# A nanobody against a MafI family immunity protein

On the target, a MafI family immunity protein from Chloroflexota, the nanobody covered a patch of helices and an adjoining loop. This surface mixed aromatic rings and small residues with several acidic side chains.

Target sequence: MILTRQTVSDKLLEYLNQHITLADLVDWAENTFVDGVLEPDEDVDLLNDILGYLAAADTAQFPLTWDVCADFLDKLGVKVQVVAVRQAS

Starting nanobody sequence: QVQLVETGGGLVQPGGSLRLSCTASGFTFDKNWMNWVRQAPGKGLEWLSGINDDGSNTYYADSVKGRFTISRDNAKNTLYLQMNSLQPDDTAVYFCAKLTPREIRHLDRGPAGIWGQGTQVTVSS

The predicted pose of the binder on its target:
């Protein structure tokens, strides 16, 4: 598997869109350390820090909060806005 | 050459305070998570605290929450640990380390990452 900023942001967005569970995301991150190949021009420090956090995000010490997700996405080049629409009664 | 150098250790009375510093060189300090880890005499490594690249998120082991404060000054490539309310059980060698949370999770499998030589903290009457 080839790792890029987009590969990581897409997976994190899959989690935020509820297409995968937290356990799925953590497993993906750990497997990525074992099997992934970083694209030569990518920022190794950035991707290792984000993947390193995600691989431990099922622990009480390193919770995957919205603030953490937003920070990671911003550093990966993705701006996120929460848009809520009030339901009519 | 990659290097982490800790300073600020010493002897302090119970209830006292110390501030440790760690100066980094040879890598991009402001792009990396940083941590404090200690080793008491005859004991294993104990992770204490971590801080992300820009300092916006800090993390603490339960044993030091409320007493220790991690911070960083990226302009000076320096990591800090403010230690308050020190007790004899805090006596240890304190290490500055470049570690990710994944590496912290696996710390019992032997150290990975980049480590300083450590600074001795002794809490005694």
């Amino acid at each position: 598997m080839i790792l890029t900023r987009q590969t990581v942001s897409d997976k994190l967005l899959e989690y935020l869109n509820q297409h995968i569970t937290l356990a799925d995301l953590v497993d993906w991150a750990e497997n990525t350390f074992v099997d992934g190949v970083l694209e030569p021009d990518e920022d190794v420090d950035l991707l290792n820090d984000i993947l390193g956090y995600l691989a431990a995000a099922d622990t009480a010490q390193f919770p995957l909060t919205w603030d953490v997700c937003a920070d990671f996405l911003d550093k990966l080049g993705v701006k996120v806005q929460v848009v809520a629409v009030r339901q009519a009664s | 050459q990659v290097q982490l150098v800790e300073t600020g250790g010493g002897l302090v009375q119970p209830g006292g305070s110390l501030r440790l510093s760690c100066t980094a060189s040879g890598f991009t300090f402001d792009k990396n998570w940083m941590n404090w880890v200690r080793q008491a005499p005859g004991k294993g490594l104990e992770w204490l605290s971590g801080i992300n690249d820009d300092g916006s998120n800090t993390y603490y082991a339960d044993s030091v929450k409320g007493r220790f404060t991690i911070s960083r000054d990226n302009a000076k490539n320096t990591l800090y640990l403010q230690m308050n309310s020190l007790q004899p059980d805090d006596t240890a060698v304190y290490f500055c380390a470049k570690l990710t949370p994944r590496e912290i999770r696996h710390l019992d499998r032997g150290p990975a990452g980049i480590w300083g030589q450590g600074t001795q903290v002794t809490v005694s009457s």

Residues are numbered sequentially along each chain, without an antibody scheme. All three of the binder's complementarity-determining regions (CDRs) met the target, as did its framework residue Trp47. Each mutant was made from the working design, the best so far, and compared with it. Every structure and outcome came from computation, and none from an assay.

## R105A

Binder Arg105, in CDR3, formed a salt bridge with target Asp58, hydrogen-bonded to the Ala55 backbone and lay against Ala56 and Thr59. R105A was predicted to impair binding severely. The mutant could not be placed reliably on the target, plausibly because alanine lacks both the reach and the charge for those polar contacts.

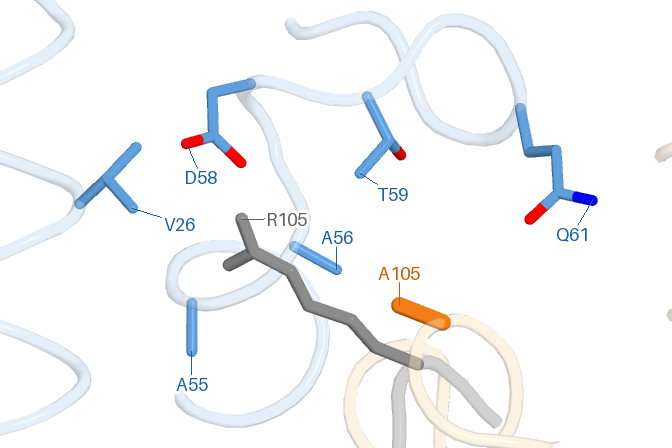
R105A beside target Ala55, Ala56, Asp58 and Thr59, with the old side chain gray, the new one orange and the target's residues blue. Throughout, dashed lines are the polar contacts of just the one model drawn; the text follows the consensus of the predictions, so the two can differ.

## N32S and R102H

Binder Asn32, in CDR1, grazed target Asp45 and Asp49. In CDR3, Arg102 paired with target Glu30, rested on Phe33, Gly52 and Ala55, and shared a backbone hydrogen bond with Gly52. In silico, the double mutant's affinity fell far below that of the working design. Ser32 still grazed target Asp49, and His102 kept the packing and backbone bond but offered Glu30 a hydrogen bond in place of the salt bridge. The lost charge may have mattered, although neither mutation was tested alone.

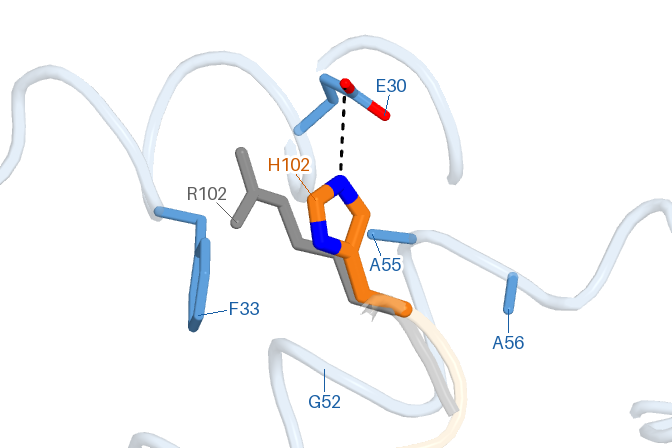
R102H with target Glu30, Phe33, Gly52 and Ala55.

## K31E and N57R

Binder Lys31, in CDR1, formed a salt bridge with target Asp43 and touched Asp45, while Asn57, in CDR2, had no lasting partner. With K31E and N57R, the target was predicted to be held more tightly, and both entered the working design. Arg57 reached target Val68 and paired with Asp71, and binder Asn32 gained a hydrogen bond to target Asp45. These additions may have outweighed placing the negative Glu31 near target Asp43 and Asp45.

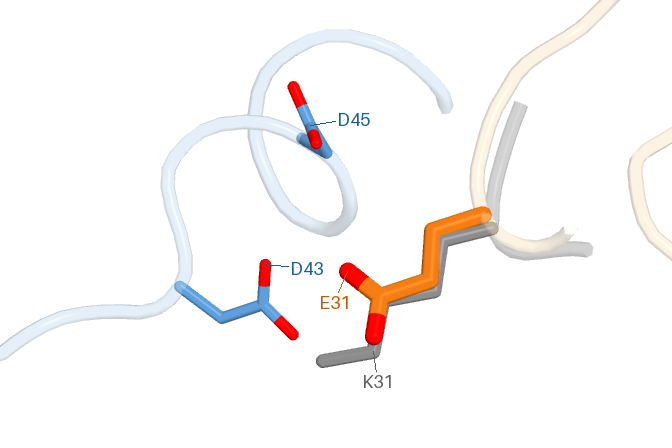
K31E beside target Asp43 and Asp45.

## Y59H and R102K

Binder Tyr59, in CDR2, hydrogen-bonded to target Tyr53 and lay against it and Phe62, while binder Arg102 paired with target Glu30. Together, Y59H and R102K were predicted to weaken binding greatly. Lys102 reproduced arginine's contacts, whereas His59 left target Tyr53, retaining Phe62 and bonding to the Gln61 backbone. This suggested a cost at position 59, without clearing the lysine.

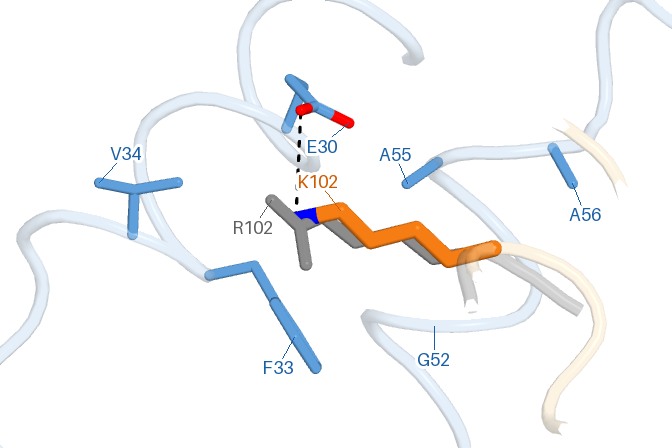
R102K among target Glu30, Phe33, Gly52 and Ala55.

## Y59G and R105T

Binder Tyr59 leaned on target Tyr53 and Phe62, and binder Arg105 engaged target Ala55, Ala56 and Asp58. With Y59G and R105T, computed affinity declined steeply. No dependable model of the complex emerged. Removing an aromatic ring and a long cation presumably loosened two parts of the interface at once.

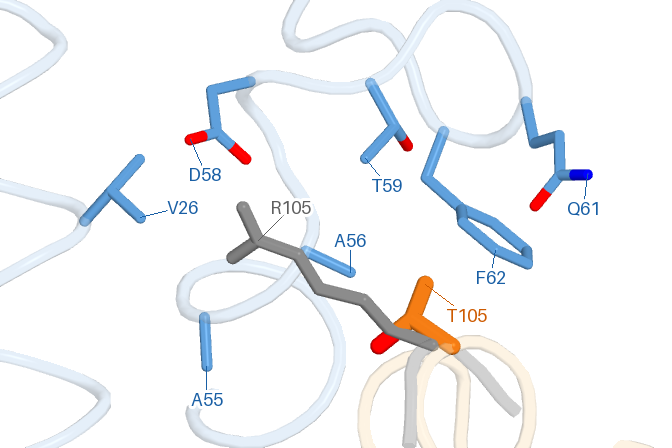
R105T near target Ala55, Ala56, Asp58 and Thr59.

## W33M and P101Q

Binder Trp33, in CDR1, contacted target Asp49, Tyr53 and Phe62, and its backbone hydrogen-bonded to Asp49. Pro101, in CDR3, sat against target Gly52, Tyr53 and Phe62. Were W33M and P101Q adopted, the target would be expected to be held far more weakly. Met33 kept only target Phe62, and Gln101 lost target Gly52. Flexible chains probably fitted this surface less well than the two rigid rings.

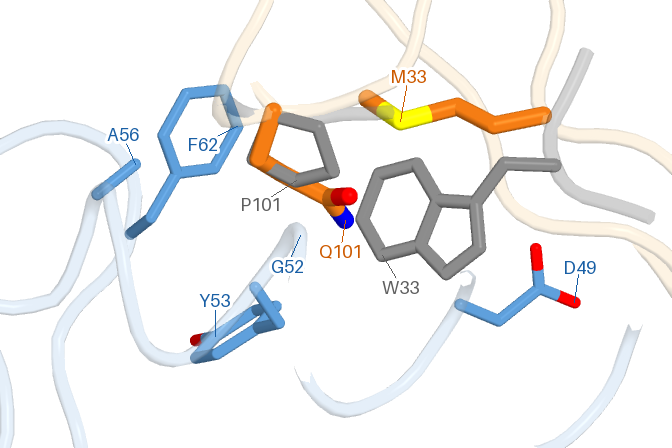
W33M and P101Q with target Asp49, Gly52, Tyr53 and Phe62.

## W33E

This mutation put a carboxylate where the binder's indole had met target Asp49, Tyr53 and Phe62. W33E was predicted to impair binding. Glu33 found no stable partner, and the nanobody shifted on the target. An acid seemed poorly suited to covering aromatic rings next to an aspartate.

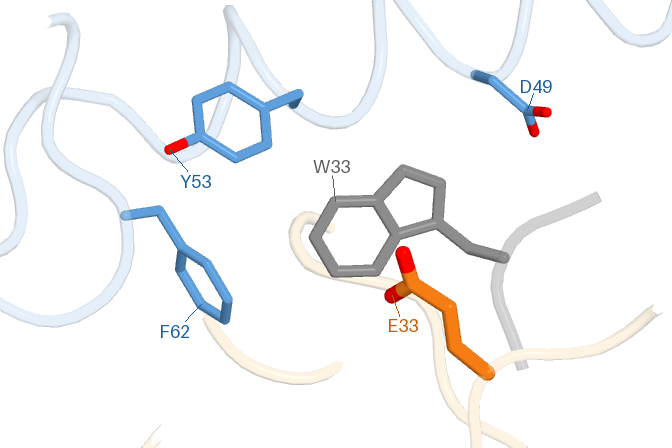
W33E beside target Asp49, Tyr53 and Phe62.

## E31T

Binder Glu31 lay near the like charges of target Asp43 and Asp45. In silico, the E31T mutant's affinity was on par with that of the working design, which kept its glutamate. Thr31 removed the charge conflict and hydrogen-bonded to target Asp45, so the even result suggested that this position contributed little.

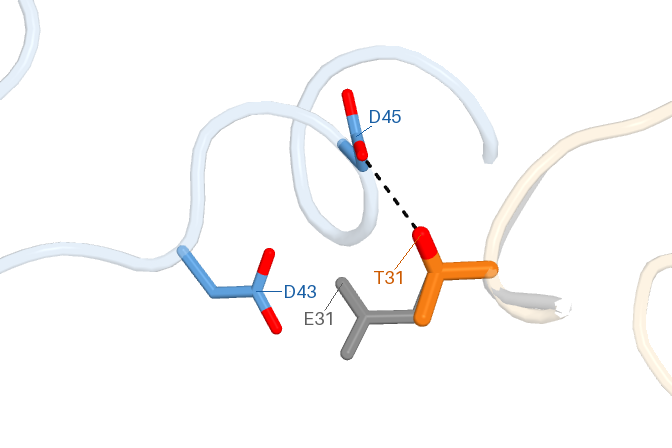
E31T next to target Asp43 and Asp45.

## Y59W

Binder Tyr59 touched target Tyr53 and Phe62 and hydrogen-bonded to the former. With Y59W, the modelled hold on the target was weaker. Tryptophan reached both rings but lost the hydrogen bond, and binder Trp33 exchanged target Phe62 for Phe72. The larger ring may have unsettled its neighbours as well as giving up a useful hydroxyl.

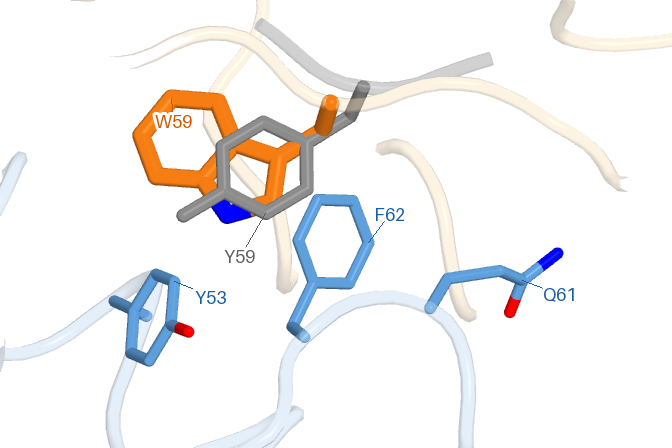
Y59W with target Tyr53, Gln61 and Phe62.

## R102I and I104F

In the binder's CDR3, Arg102 lay across target Phe33, Gly52 and Ala55 and paired with Glu30, while Ile104 rested on target Phe62. R102I with I104F was predicted to damage binding badly. The modelled complex was too uncertain to assign contacts. Lost charge at 102, added bulk at 104, or both could have been responsible.

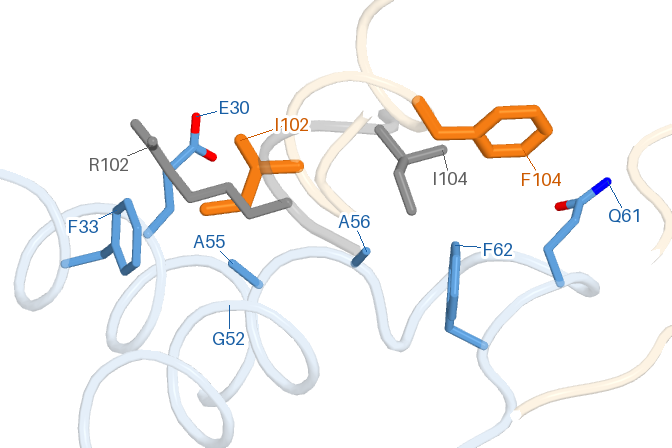
R102I and I104F among target Glu30, Phe33, Gly52, Ala55 and Phe62.

## P101N

The ring of binder Pro101 fitted against target Gly52, Tyr53 and Phe62. The P101N mutant's computed affinity dropped far below that of the working design. Asparagine still touched the aromatic pair, but both it and binder Thr100 lost target Gly52. Glutamine had also lost that contact, suggesting that proline shaped CDR3 for a close approach where glycine left room on the helix.

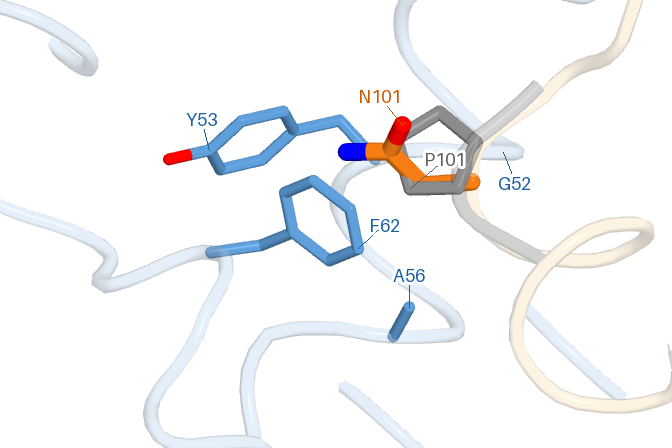
P101N beside target Gly52, Tyr53 and Phe62.

## R102Q and H106T

Binder Arg102 formed a salt bridge with target Glu30, which His106, also in CDR3, only brushed. With R102Q and H106T, the target was predicted to be held much more loosely. Gln102 preserved the packing and backbone bond without the salt bridge, and Thr106 made no persistent contact. Binder Arg105 picked up target Glu30, but apparently could not make up for the two mutations.

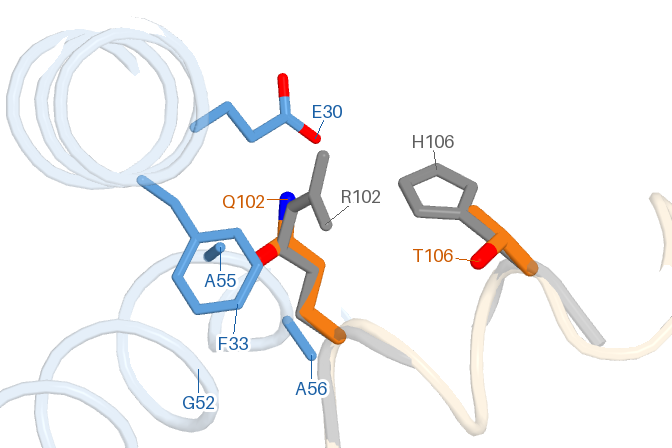
R102Q and H106T with target Glu30, Phe33, Gly52 and Ala55.

## I104Q

Binder Ile104 had target Phe62 as its partner. I104Q was predicted to impair binding severely. Glutamine still touched that ring, so the contacts did not explain the loss. One possibility was the cost of withdrawing a polar amide from water to set it against a nonpolar surface.

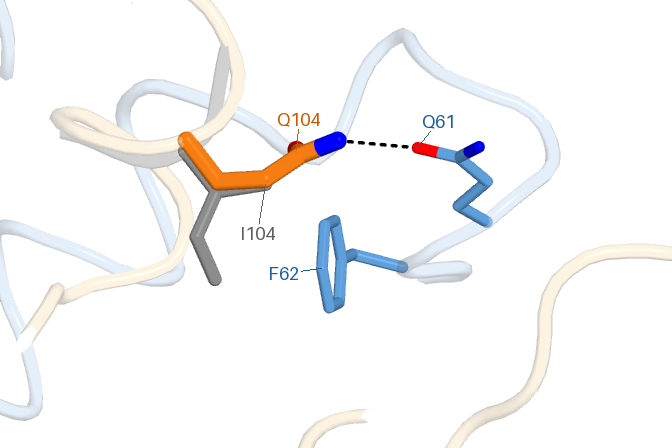
I104Q near target Gln61 and Phe62.

## E31K and D53G

Binder Glu31 faced target Asp43 and Asp45, and Asp53, in CDR2, formed a salt bridge with target Lys75. In silico, affinity improved with E31K and D53G, and this mutant became the working design. The restored Lys31 touched target Asp45, Gly53 made no steady contact, and binder Trp33 bonded to target Asp49 through its side chain instead of its backbone. Relief of repulsion may have helped, but the even result of E31T hinted at a role for glycine, perhaps through added room or flexibility.

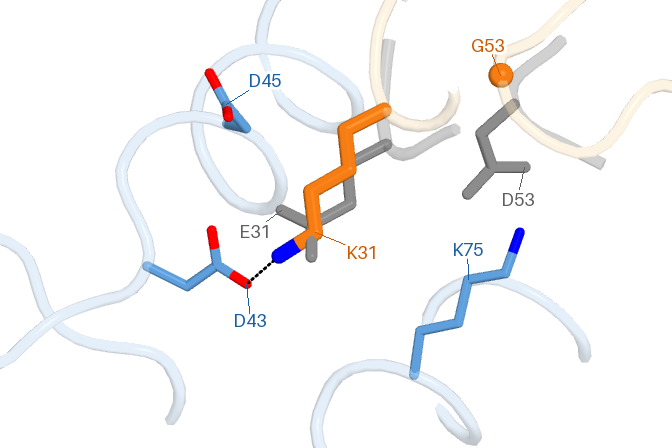
E31K and D53G with target Asp43, Asp45 and Lys75.

## K31S and N32S

Binder Lys31 lay against target Asp45, which binder Asn32 scarcely reached. Were K31S and N32S adopted, the predicted hold on the target would weaken. Ser31 hydrogen-bonded to target Asp45, while Ser32 had no regular partner. Losing a positive charge near an acidic patch, or altering the shape of CDR1, might have outweighed the new bond.

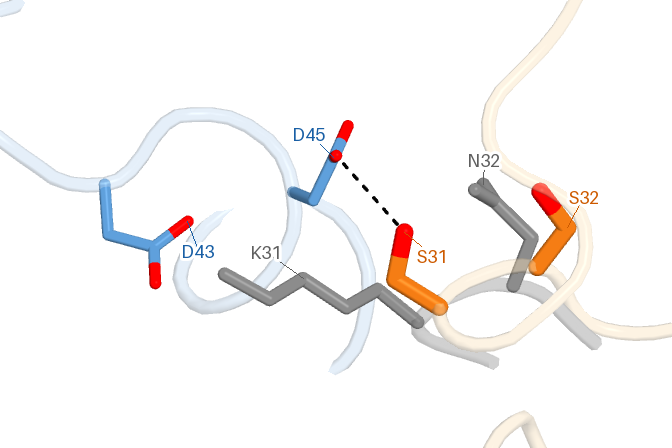
K31S and N32S beside target Asp43 and Asp45.

## W33Y and I104Q

Binder Trp33 hydrogen-bonded to target Asp49 and covered Tyr53 and Phe62, sharing the latter with binder Ile104. W33Y with I104Q was predicted to weaken binding greatly. No trustworthy placement was obtained. Because I104Q alone had been very costly in an earlier working design, the result said little about tyrosine at 33.

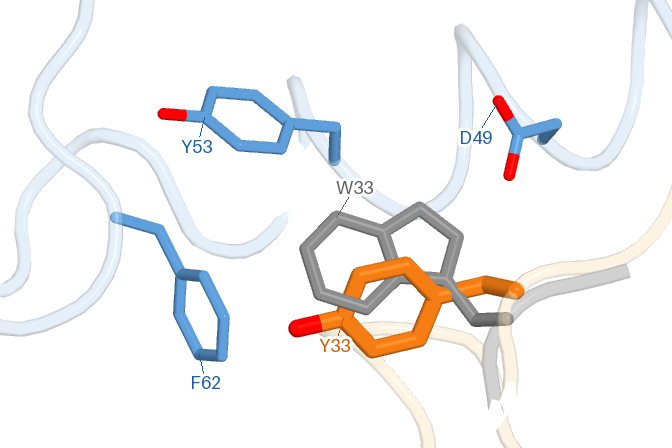
W33Y among target Asp49, Tyr53 and Phe62.

## R105K

In the working design, binder Arg105 paired with target Asp58 and touched Ala56 and Thr59. The R105K mutant's computed affinity improved, and the mutation was kept. Lys105 retained those contacts and added a salt bridge to target Glu30 and a hydrogen bond to the Ala55 backbone. Binder His106 also bonded to target Glu30. Unlike alanine or threonine, lysine preserved charge and reach, and its compact tip may have fitted between the two acids better than arginine's.

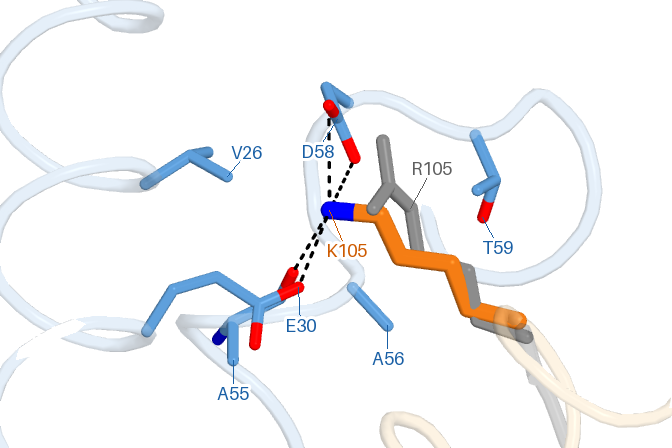
R105K with target Glu30, Ala55, Ala56, Asp58 and Thr59.

## The final design: D53G, N57R and R105K

The best design of the series carried D53G, N57R and R105K, with position 31 back at lysine. Its interface was modelled with confidence, and its predicted binding was far better than that of the starting nanobody.

Final sequence: QVQLVETGGGLVQPGGSLRLSCTASGFTFDKNWMNWVRQAPGKGLEWLSGINGDGSRTYYADSVKGRFTISRDNAKNTLYLQMNSLQPDDTAVYFCAKLTPREIKHLDRGPAGIWGQGTQVTVSS

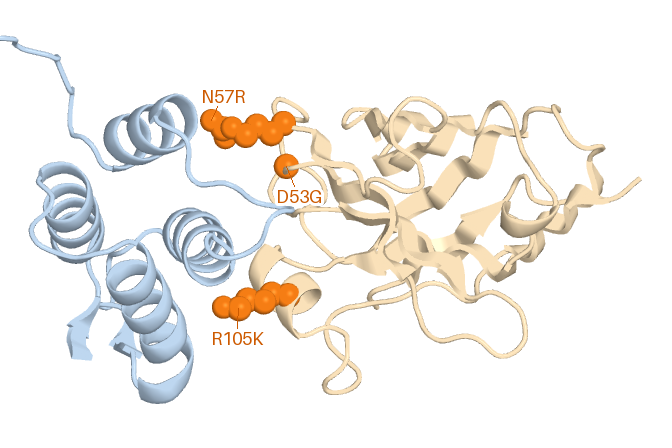
The final complex, with the target pale blue, the binder pale orange and the side chains that differ from the start as orange spheres.

## What the target wants from a binder

The predictions favored a close nonpolar fit around target Tyr53 and Phe62. The binder supplied it with an indole at 33, a hydrogen-bonding tyrosine at 59, a rigid proline at 101 and an aliphatic isoleucine at 104. Its Trp47 also touched target Phe62 but was never varied.

Around this centre, the predictions favored long, positively charged binder side chains facing the target's acids: Arg102 at Glu30, Lys105 between Glu30 and Asp58, and Arg57 at Asp71. The evidence was most direct for Lys105, since positions 57 and 102 changed only alongside others. Binder position 31 was comparatively tolerant, and the salt bridge from binder position 53 appeared dispensable.

The changes to avoid in the binder, by these predictions, were an acid at 33, a larger ring at 59, polar amides at 101 or 104, and a short, neutral side chain at 105. Replacing Arg102 also looked risky, since every mutant lacking it fared far worse, even the one with lysine.